Student: The target is an XRE family transcriptional regulator from Weissella: MTSDVKNIKHLMIDANVNQVGIAKQFGWSSGYVSRLVRGAELGPASETNKELVIEWLEFKASKEVM

The starting antibody Fv, numbered sequentially along each chain, is: VH: QVQLVQSGAEVKKPGSSVKVSCKASGGTSNSRRVSWVRQAPGQGLEWMGGIPPKTGTANYAQKFQGRVTITADESTSTAYMELSSLRSEDTAVYYCARRFRLNRYYTLRIVWGQGTMVTVSS VL: QSVLTQPPSVSGAPGQRVTISCTGGNSNSGYDVIFHWYQQLPGAAPKLLIYGGVYRSSGVPDRFSGSQSGTSASLAITGLQADDEADYYCQSVNFKNRREFFGGGTQLTVL

Here is the predicted structure of the unmutated complex.
């Protein structure tokens, strides 16, 4: 399991977002989202899409630090 | 303490190209996408495009489509922006901005380079 | 296509409160479009103030605050100080198309 895959799974928990939520946000099929989250090899477009999902999930998981 | 250091100022003729570099000190391991933003004298900020550093697949503002090329070399922690077919309206300061996520609270940091003045004149 | 509208200028006296609006963006496809706010002092690169519409960047005092509703964002500055005199920009980030847009900027004058 790559560090990106571990990171996405961790972020989904912290952001309280499931695969349905990802599919809805990005307009992707459930099958594509499943492969993306599992780290299946999808080529350069999928690496870009993983980075987008990570950044969006980080936003959803963000907390104000006082 | 990441700093972004950009290449030096340039004076260019119309019709030529310019390539600006943006090097991150301290590496890019926690880095997210790099954006390129320009600012003409007395004007506002204008997004040109961006690139996620690992995959190298850039995207661009429609205004610059076909004239701008953004690339990244992760081995040197350096991003590049090349603007071709320069016109006088391209006279501006060109900034790179690199996003970082820090700590378990997902605090966002955006670090900006010092800017690169590009002057396009006859 | 996103056009972000900010007032060209705002002013306030020291100690007062000002707000800067940022309106526009893609209302039809702007689900989870996020906003950032930047301060730009004369001669300097922009500095991040607020990210995600509501979160203060590290080192930004709590007299700066942000809010977001739909395709609009607002920056509030309380307890105005002379050093707050600067240009302020909103930025939208659309995660579906990966495009970013800046507002036209707001010049804040402290009277």

Tutor: All structures and binding outcomes here are computed predictions, not measurements.

Student: What does heavy-chain Arg33Lys + light-chain Phe95Trp do? Arg33 grazes target Glu55, while Phe95 rests against target Glu55 and Trp56.

Tutor: This variant is predicted to bind more tightly, so both substitutions stay. The antibody shifts, with Trp95 against target Phe26 and Lys33 just reaching target Thr48. The new aromatic pairing may help, but neither substitution is tested alone.

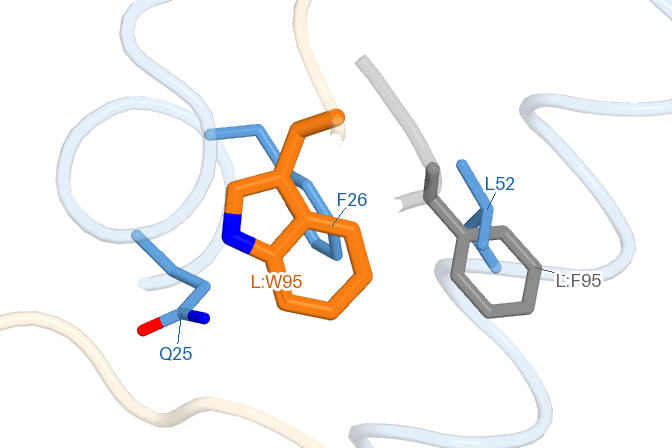
Light-chain Phe95Trp, old side chain gray and new orange, with target Gln25, Phe26 and Leu52 in blue. These views use one predicted model apiece and draw its polar contacts as dashes; the text counts only contacts that most of the models share.

Student: And heavy-chain Tyr106Gly + light-chain Tyr31Trp? Tyr106 touches target Leu11, Glu58 and Ala61 and hydrogen-bonds to Asp14 and Glu58; Tyr31 lies against target Gln25.

Tutor: Predicted binding is far weaker than for the best design so far. No reliable pose emerges, so contacts cannot explain why.

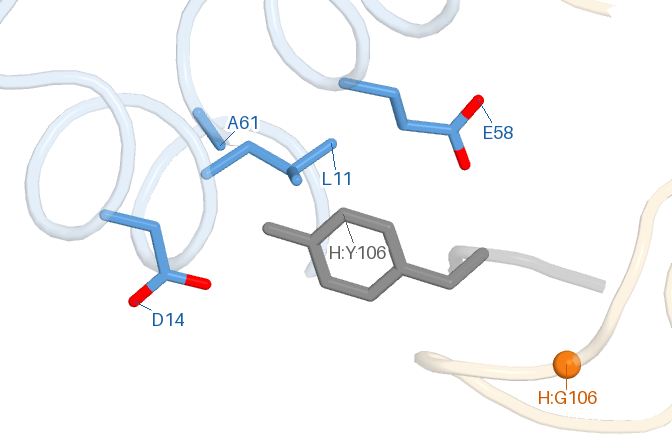
Heavy-chain Tyr106Gly, overlaid on the earlier pose, with target Leu11, Asp14, Glu58 and Ala61.

Student: What about heavy-chain Tyr106Gly alone?

Tutor: It too is predicted to bind far more weakly. Gly106 scarcely reaches target Glu58, and heavy-chain Arg32 loses its salt bridge to target Asp4. Glycine probably removes needed packing and may loosen the loop.

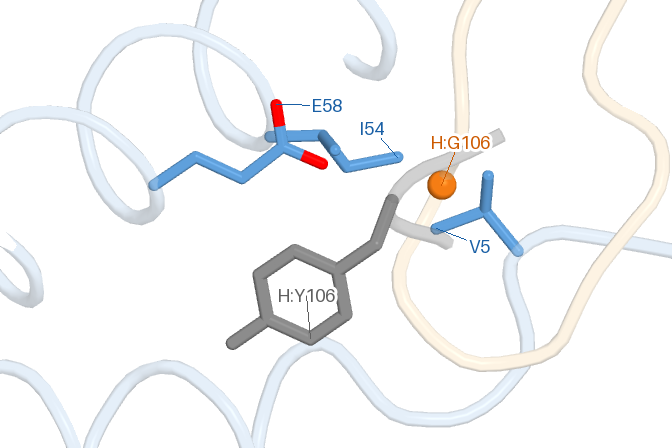
Heavy-chain Tyr106Gly with target Val5, Ile54 and Glu58.

Student: How does light-chain Asp32Tyr + Trp95Met fare? Asp32 hydrogen-bonds to target Gln25 and Trp56, touches Phe59 and forms a salt bridge with Lys60; Trp95 meets target Phe26.

Tutor: Modelled binding is much weaker, with no dependable pose. Tyrosine cannot supply aspartate's charge, a plausible cause, though losing the tryptophan ring could also matter.

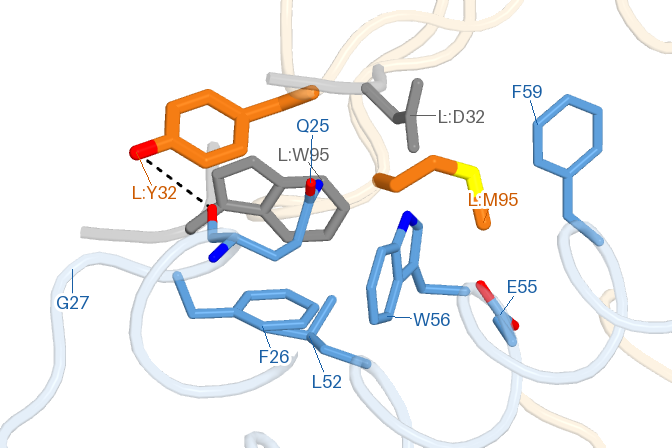
Light-chain Asp32Tyr + Trp95Met with target Gln25, Phe26, Trp56 and Phe59.

Student: And heavy-chain Leu102Gly + light-chain Arg98Lys? Leu102 has no lasting target contact; Arg98 leans on target Ala45 and Thr48.

Tutor: The pair is predicted to bind more tightly and carries forward. Lys98 lies along target Thr48 and Leu52 and hydrogen-bonds to Asn49. Gly102 remains unengaged, but neighbouring heavy-chain Asn103 gains a backbone hydrogen bond to target Asn7. Either lysine's fit or a freer loop could be responsible.

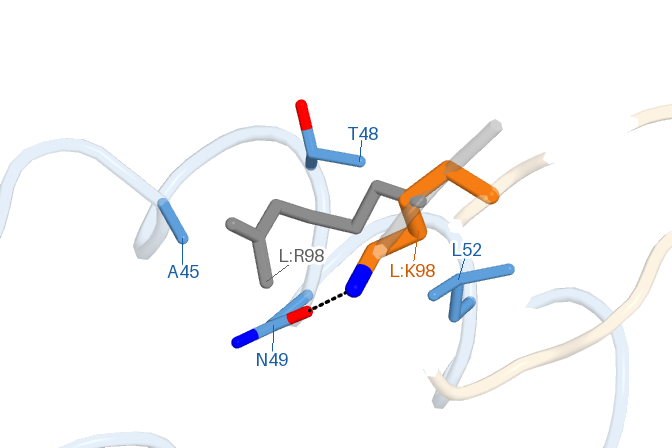
Light-chain Arg98Lys with target Ala45, Thr48, Asn49 and Leu52.

Student: What of light-chain Tyr51Arg? This framework tyrosine only brushes target Glu58.

Tutor: Predicted binding is essentially unchanged, so tyrosine stays. Arg51 forms a salt bridge with target Glu58, but the cost of stripping water from the charges may cancel the gain.

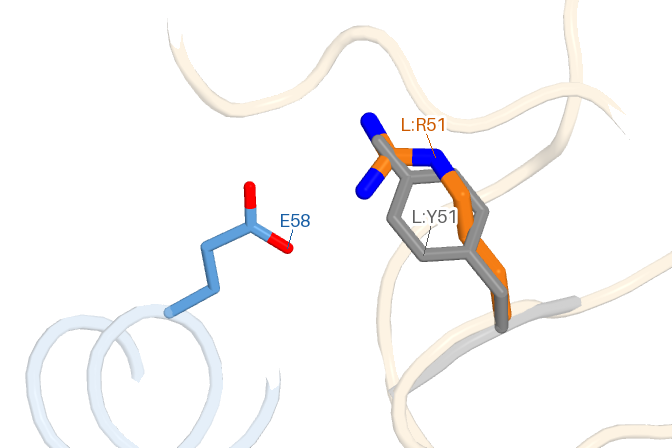
Light-chain Tyr51Arg with target Glu58.

Student: And light-chain Val54Thr + Lys98Tyr? Val54 grazes target Ser62; Lys98 holds target Thr48, Asn49 and Leu52.

Tutor: That variant is predicted to bind far more weakly. In a shifted pose, Thr54 hydrogen-bonds to target Lys63, while Tyr98 keeps only target Leu52. A rigid ring may suit this partly polar patch poorly, though its effect is not isolated.

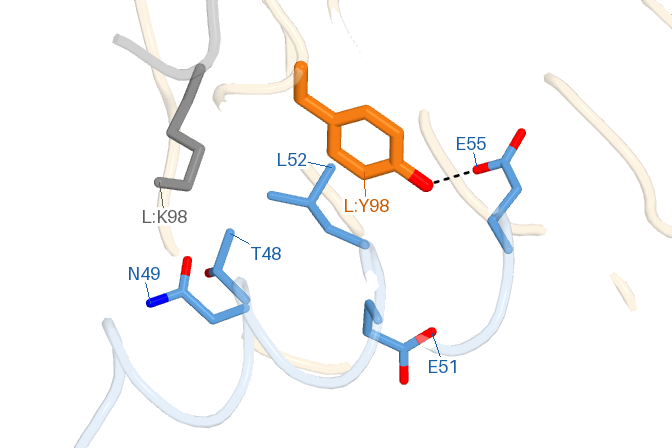
Light-chain Lys98Tyr with target Thr48, Asn49 and Leu52.

Student: What does light-chain Tyr55Phe do? This CDR-L2 tyrosine covers target Glu58 and Ser62 and hydrogen-bonds to the Glu58 backbone.

Tutor: It is predicted to bind more tightly, becoming the best design so far. Phe55 keeps the packing without the bond. Heavy-chain Tyr105 gains contact with target Glu58, while heavy-chain Tyr106 leaves target Leu11. Perhaps the hydroxyl costs more to bury than its bond repays.

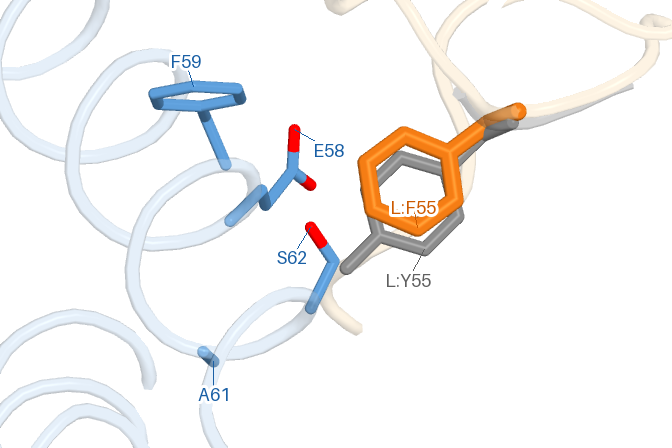
Light-chain Tyr55Phe with target Glu58, Phe59, Ala61 and Ser62.

Student: How about heavy-chain Tyr106Lys + light-chain Gly52Phe? Tyr106 meets target Glu58 through packing and a backbone hydrogen bond; Gly52 just reaches target Phe59.

Tutor: Expected binding weakens sharply. Phe52 presses against target Glu58 and Phe59, but the antibody moves, Lys106 disengages, and heavy-chain Arg99 and Arg101 lose salt bridges to target Glu51 and Glu58, respectively. The added ring may displace the antibody, or lysine may replace tyrosine poorly.

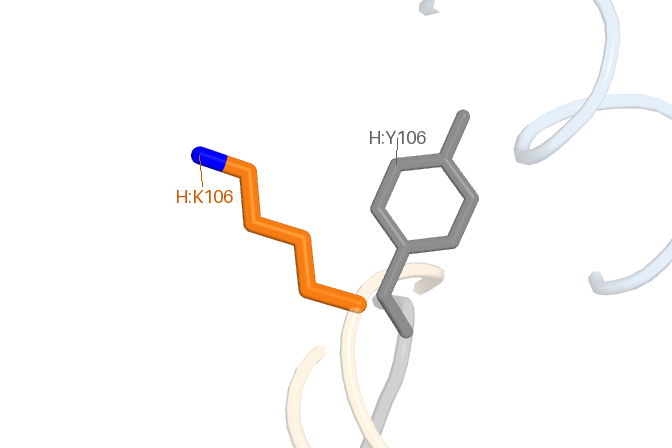
Heavy-chain Tyr106Lys, with the earlier binder overlaid on the new pose.

Student: And heavy-chain Pro52Ser + light-chain Gly30Gln? The old residues lightly touch target Thr48 and Gln25, respectively.

Tutor: Binding is predicted to be similar, and neither is kept. Ser52 hydrogen-bonds to target Thr48; Gln30 finds no steady partner. Target Glu55 trades light-chain Ile34 and His36 for heavy-chain Arg101, so gains and losses may balance.

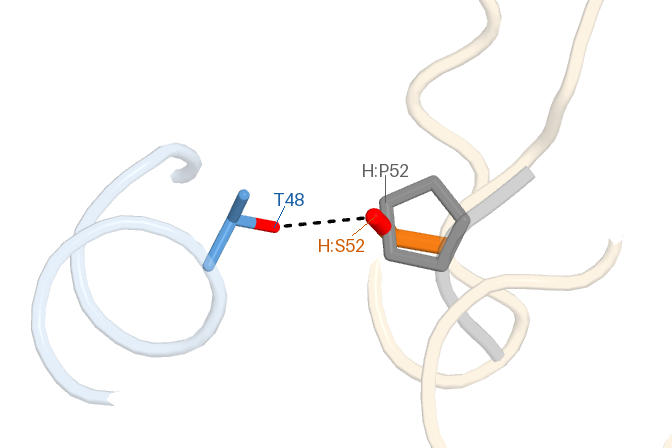
Heavy-chain Pro52Ser with target Thr48.

Student: What about light-chain Gly30Val + Tyr31Arg? In CDR-L1, Gly30 brushes target Gln25 and Tyr31 rests on it.

Tutor: Predicted binding holds level, so the design stays as it is. Val30 makes no lasting contact, and Arg31 still lies against target Gln25, suggesting that this contact needs no ring.

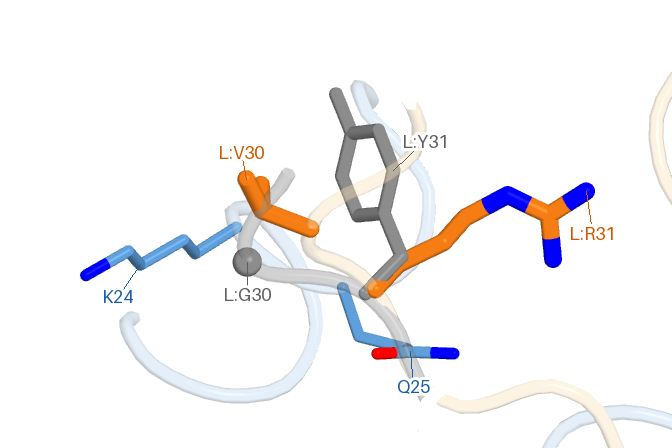
Light-chain Gly30Val + Tyr31Arg with target Lys24 and Gln25.

Student: And heavy-chain Arg32Lys + light-chain Phe55Gln? Arg32 pairs with target Asp4 and lies against Glu51; Phe55 covers target Glu58 and Ser62.

Tutor: This one is predicted to bind more weakly. Lys32 keeps the salt bridge but loses target Glu51, and Gln55 only skims target Ser62. Lost packing at either site could explain it.

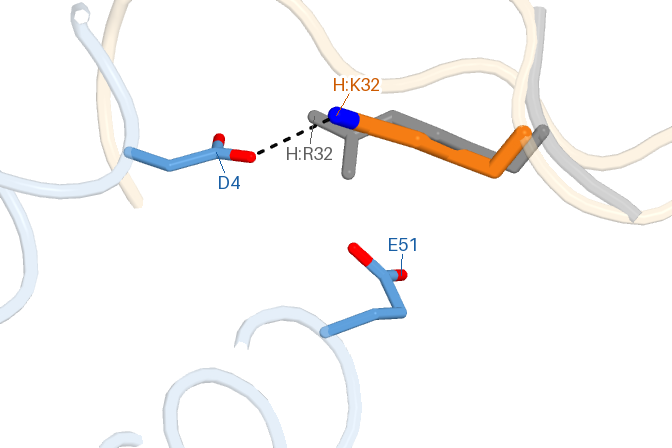
Heavy-chain Arg32Lys with target Asp4 and Glu51.

Student: How does heavy-chain Leu108Arg + light-chain Tyr31Ser do? Leu108 grazes target Glu51; Tyr31 rests on target Gln25.

Tutor: Far weaker binding is predicted. Arg108 forms salt bridges with target Glu55 and Glu58, but heavy-chain Arg101 abandons target Glu51 and Glu58 for Asp4, and Ser31 hardly reaches target Gln25. The two CDR-H3 arginines may compete, and serine may be too short.

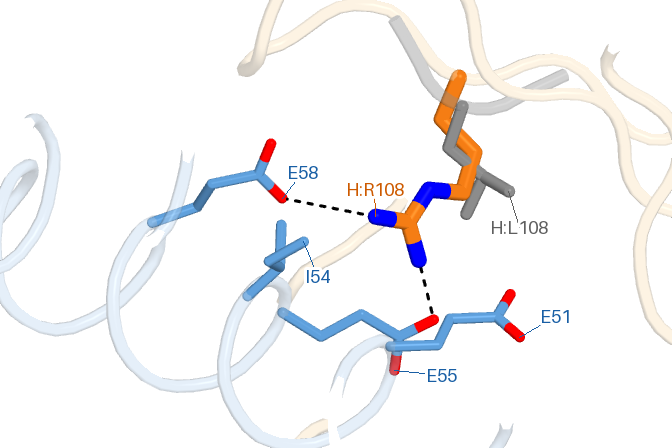
Heavy-chain Leu108Arg with target Glu51, Ile54, Glu55 and Glu58.

Student: And heavy-chain Arg104His + light-chain Phe55Met? Arg104 skims target Asn7; Phe55 covers target Glu58 and Ser62.

Tutor: The variant is predicted to bind about as tightly and is not adopted. His104 stays peripheral, while Met55 still lies against target Glu58. A sizeable nonpolar side chain may suffice there.

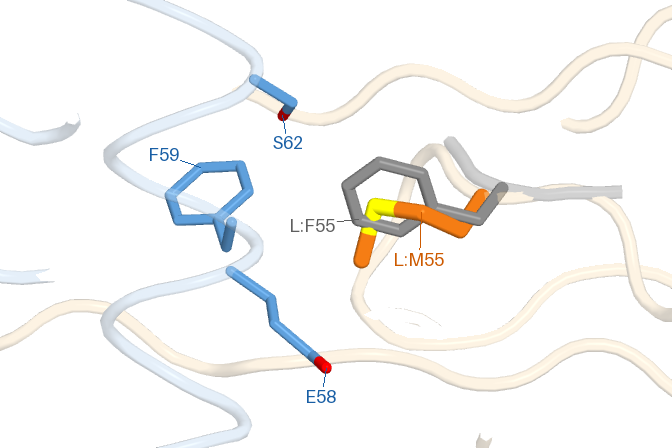
Light-chain Phe55Met with target Glu58, Phe59 and Ser62.

Student: What of heavy-chain Thr55Asn + light-chain His36Gln? Thr55 sits against target Pro44; His36 hydrogen-bonds to target Glu55.

Tutor: Together they are predicted to bind much more weakly. Asn55 scarcely meets target Pro44, Gln36 has no steady contact, and the pose shifts, breaking heavy-chain salt bridges to target Asp4 and Glu51. Either original residue may help position the antibody.

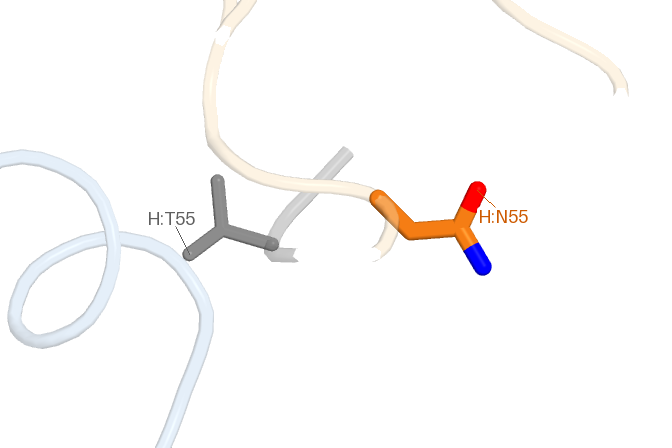
Heavy-chain Thr55Asn, with the earlier binder overlaid on the new pose.

Student: And heavy-chain Tyr106Arg, replacing the tyrosine against target Glu58?

Tutor: Modelled binding is comparable, so tyrosine remains. Arg106 preserves both the packing and the backbone hydrogen bond with target Glu58. The glycine and lysine variants do not, so holding that contact seems to matter more than having a ring.

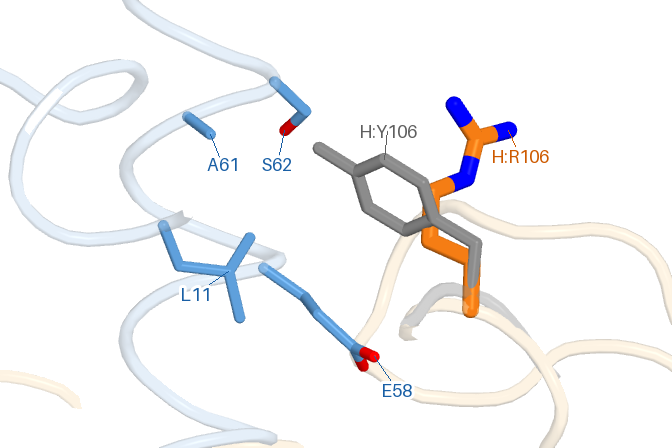
Heavy-chain Tyr106Arg with target Leu11, Glu58, Ala61 and Ser62.

Student: What about heavy-chain Arg32Tyr + light-chain Tyr31Phe? Arg32 engages target Asp4 and Glu51; Tyr31 touches target Gln25.

Tutor: It is predicted to bind far more weakly. Tyr32 keeps target Glu51 and hydrogen-bonds to Glu55, but the Asp4 salt bridge is gone, and light-chain Lys98 loses target Thr48 and Asn49. Since Phe31 retains its contact, the lost charge is the likelier cause, though unproven.

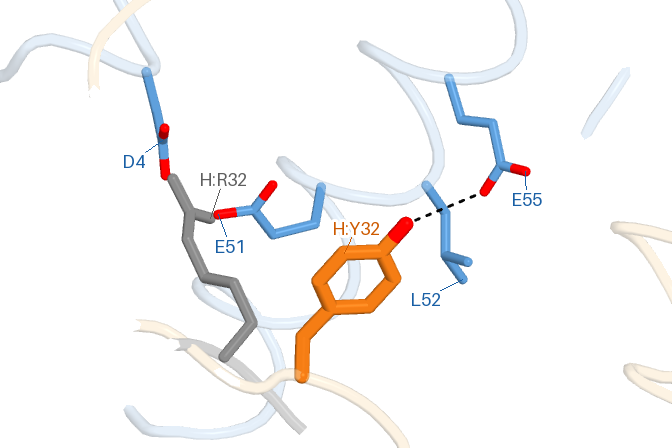
Heavy-chain Arg32Tyr with target Asp4, Glu51, Leu52 and Glu55.

Student: Which design is best overall?

Tutor: The one combining heavy-chain Arg33Lys + Leu102Gly with light-chain Tyr55Phe + Phe95Trp + Arg98Lys. It is predicted to bind far more tightly than the start, with a confidently modelled interface.

Its sequence is: VH: QVQLVQSGAEVKKPGSSVKVSCKASGGTSNSRKVSWVRQAPGQGLEWMGGIPPKTGTANYAQKFQGRVTITADESTSTAYMELSSLRSEDTAVYYCARRFRGNRYYTLRIVWGQGTMVTVSS VL: QSVLTQPPSVSGAPGQRVTISCTGGNSNSGYDVIFHWYQQLPGAAPKLLIYGGVFRSSGVPDRFSGSQSGTSASLAITGLQADDEADYYCQSVNWKNKREFFGGGTQLTVL

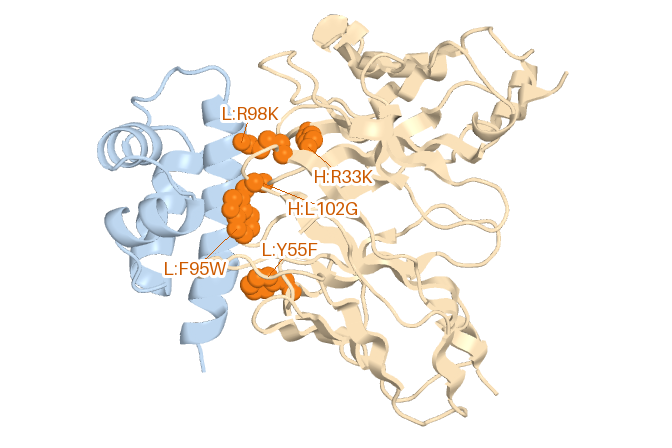
The final complex, target pale blue and binder pale orange, with substituted side chains as orange spheres.

Student: So what does this target want from a binder?

Tutor: The predictions favor well-placed positive charge facing its acidic helices: heavy-chain Arg32 at target Asp4, and heavy-chain Arg99 and Arg101 among target Glu51, Glu55 and Glu58. Target Glu58 also takes packing from heavy-chain Tyr105, tyrosine or arginine at heavy-chain 106, and a nonpolar phenylalanine or perhaps methionine at light-chain 55.

Elsewhere on the light chain, the favored design sets hydrophobic Trp95 against target Phe26 and Leu52, and Ile34 against target Trp56 and Phe59. Its polar anchors are Asp32 at target Trp56 and Lys60, His36 at target Glu55, and Lys98 at target Asn49.

The predictions argue most directly against glycine at heavy-chain 106. Less certainly, paired substitutions warn against swapping charged anchors for tyrosine or crowding in another arginine. An added salt bridge or hydrogen bond does not by itself mean tighter predicted binding.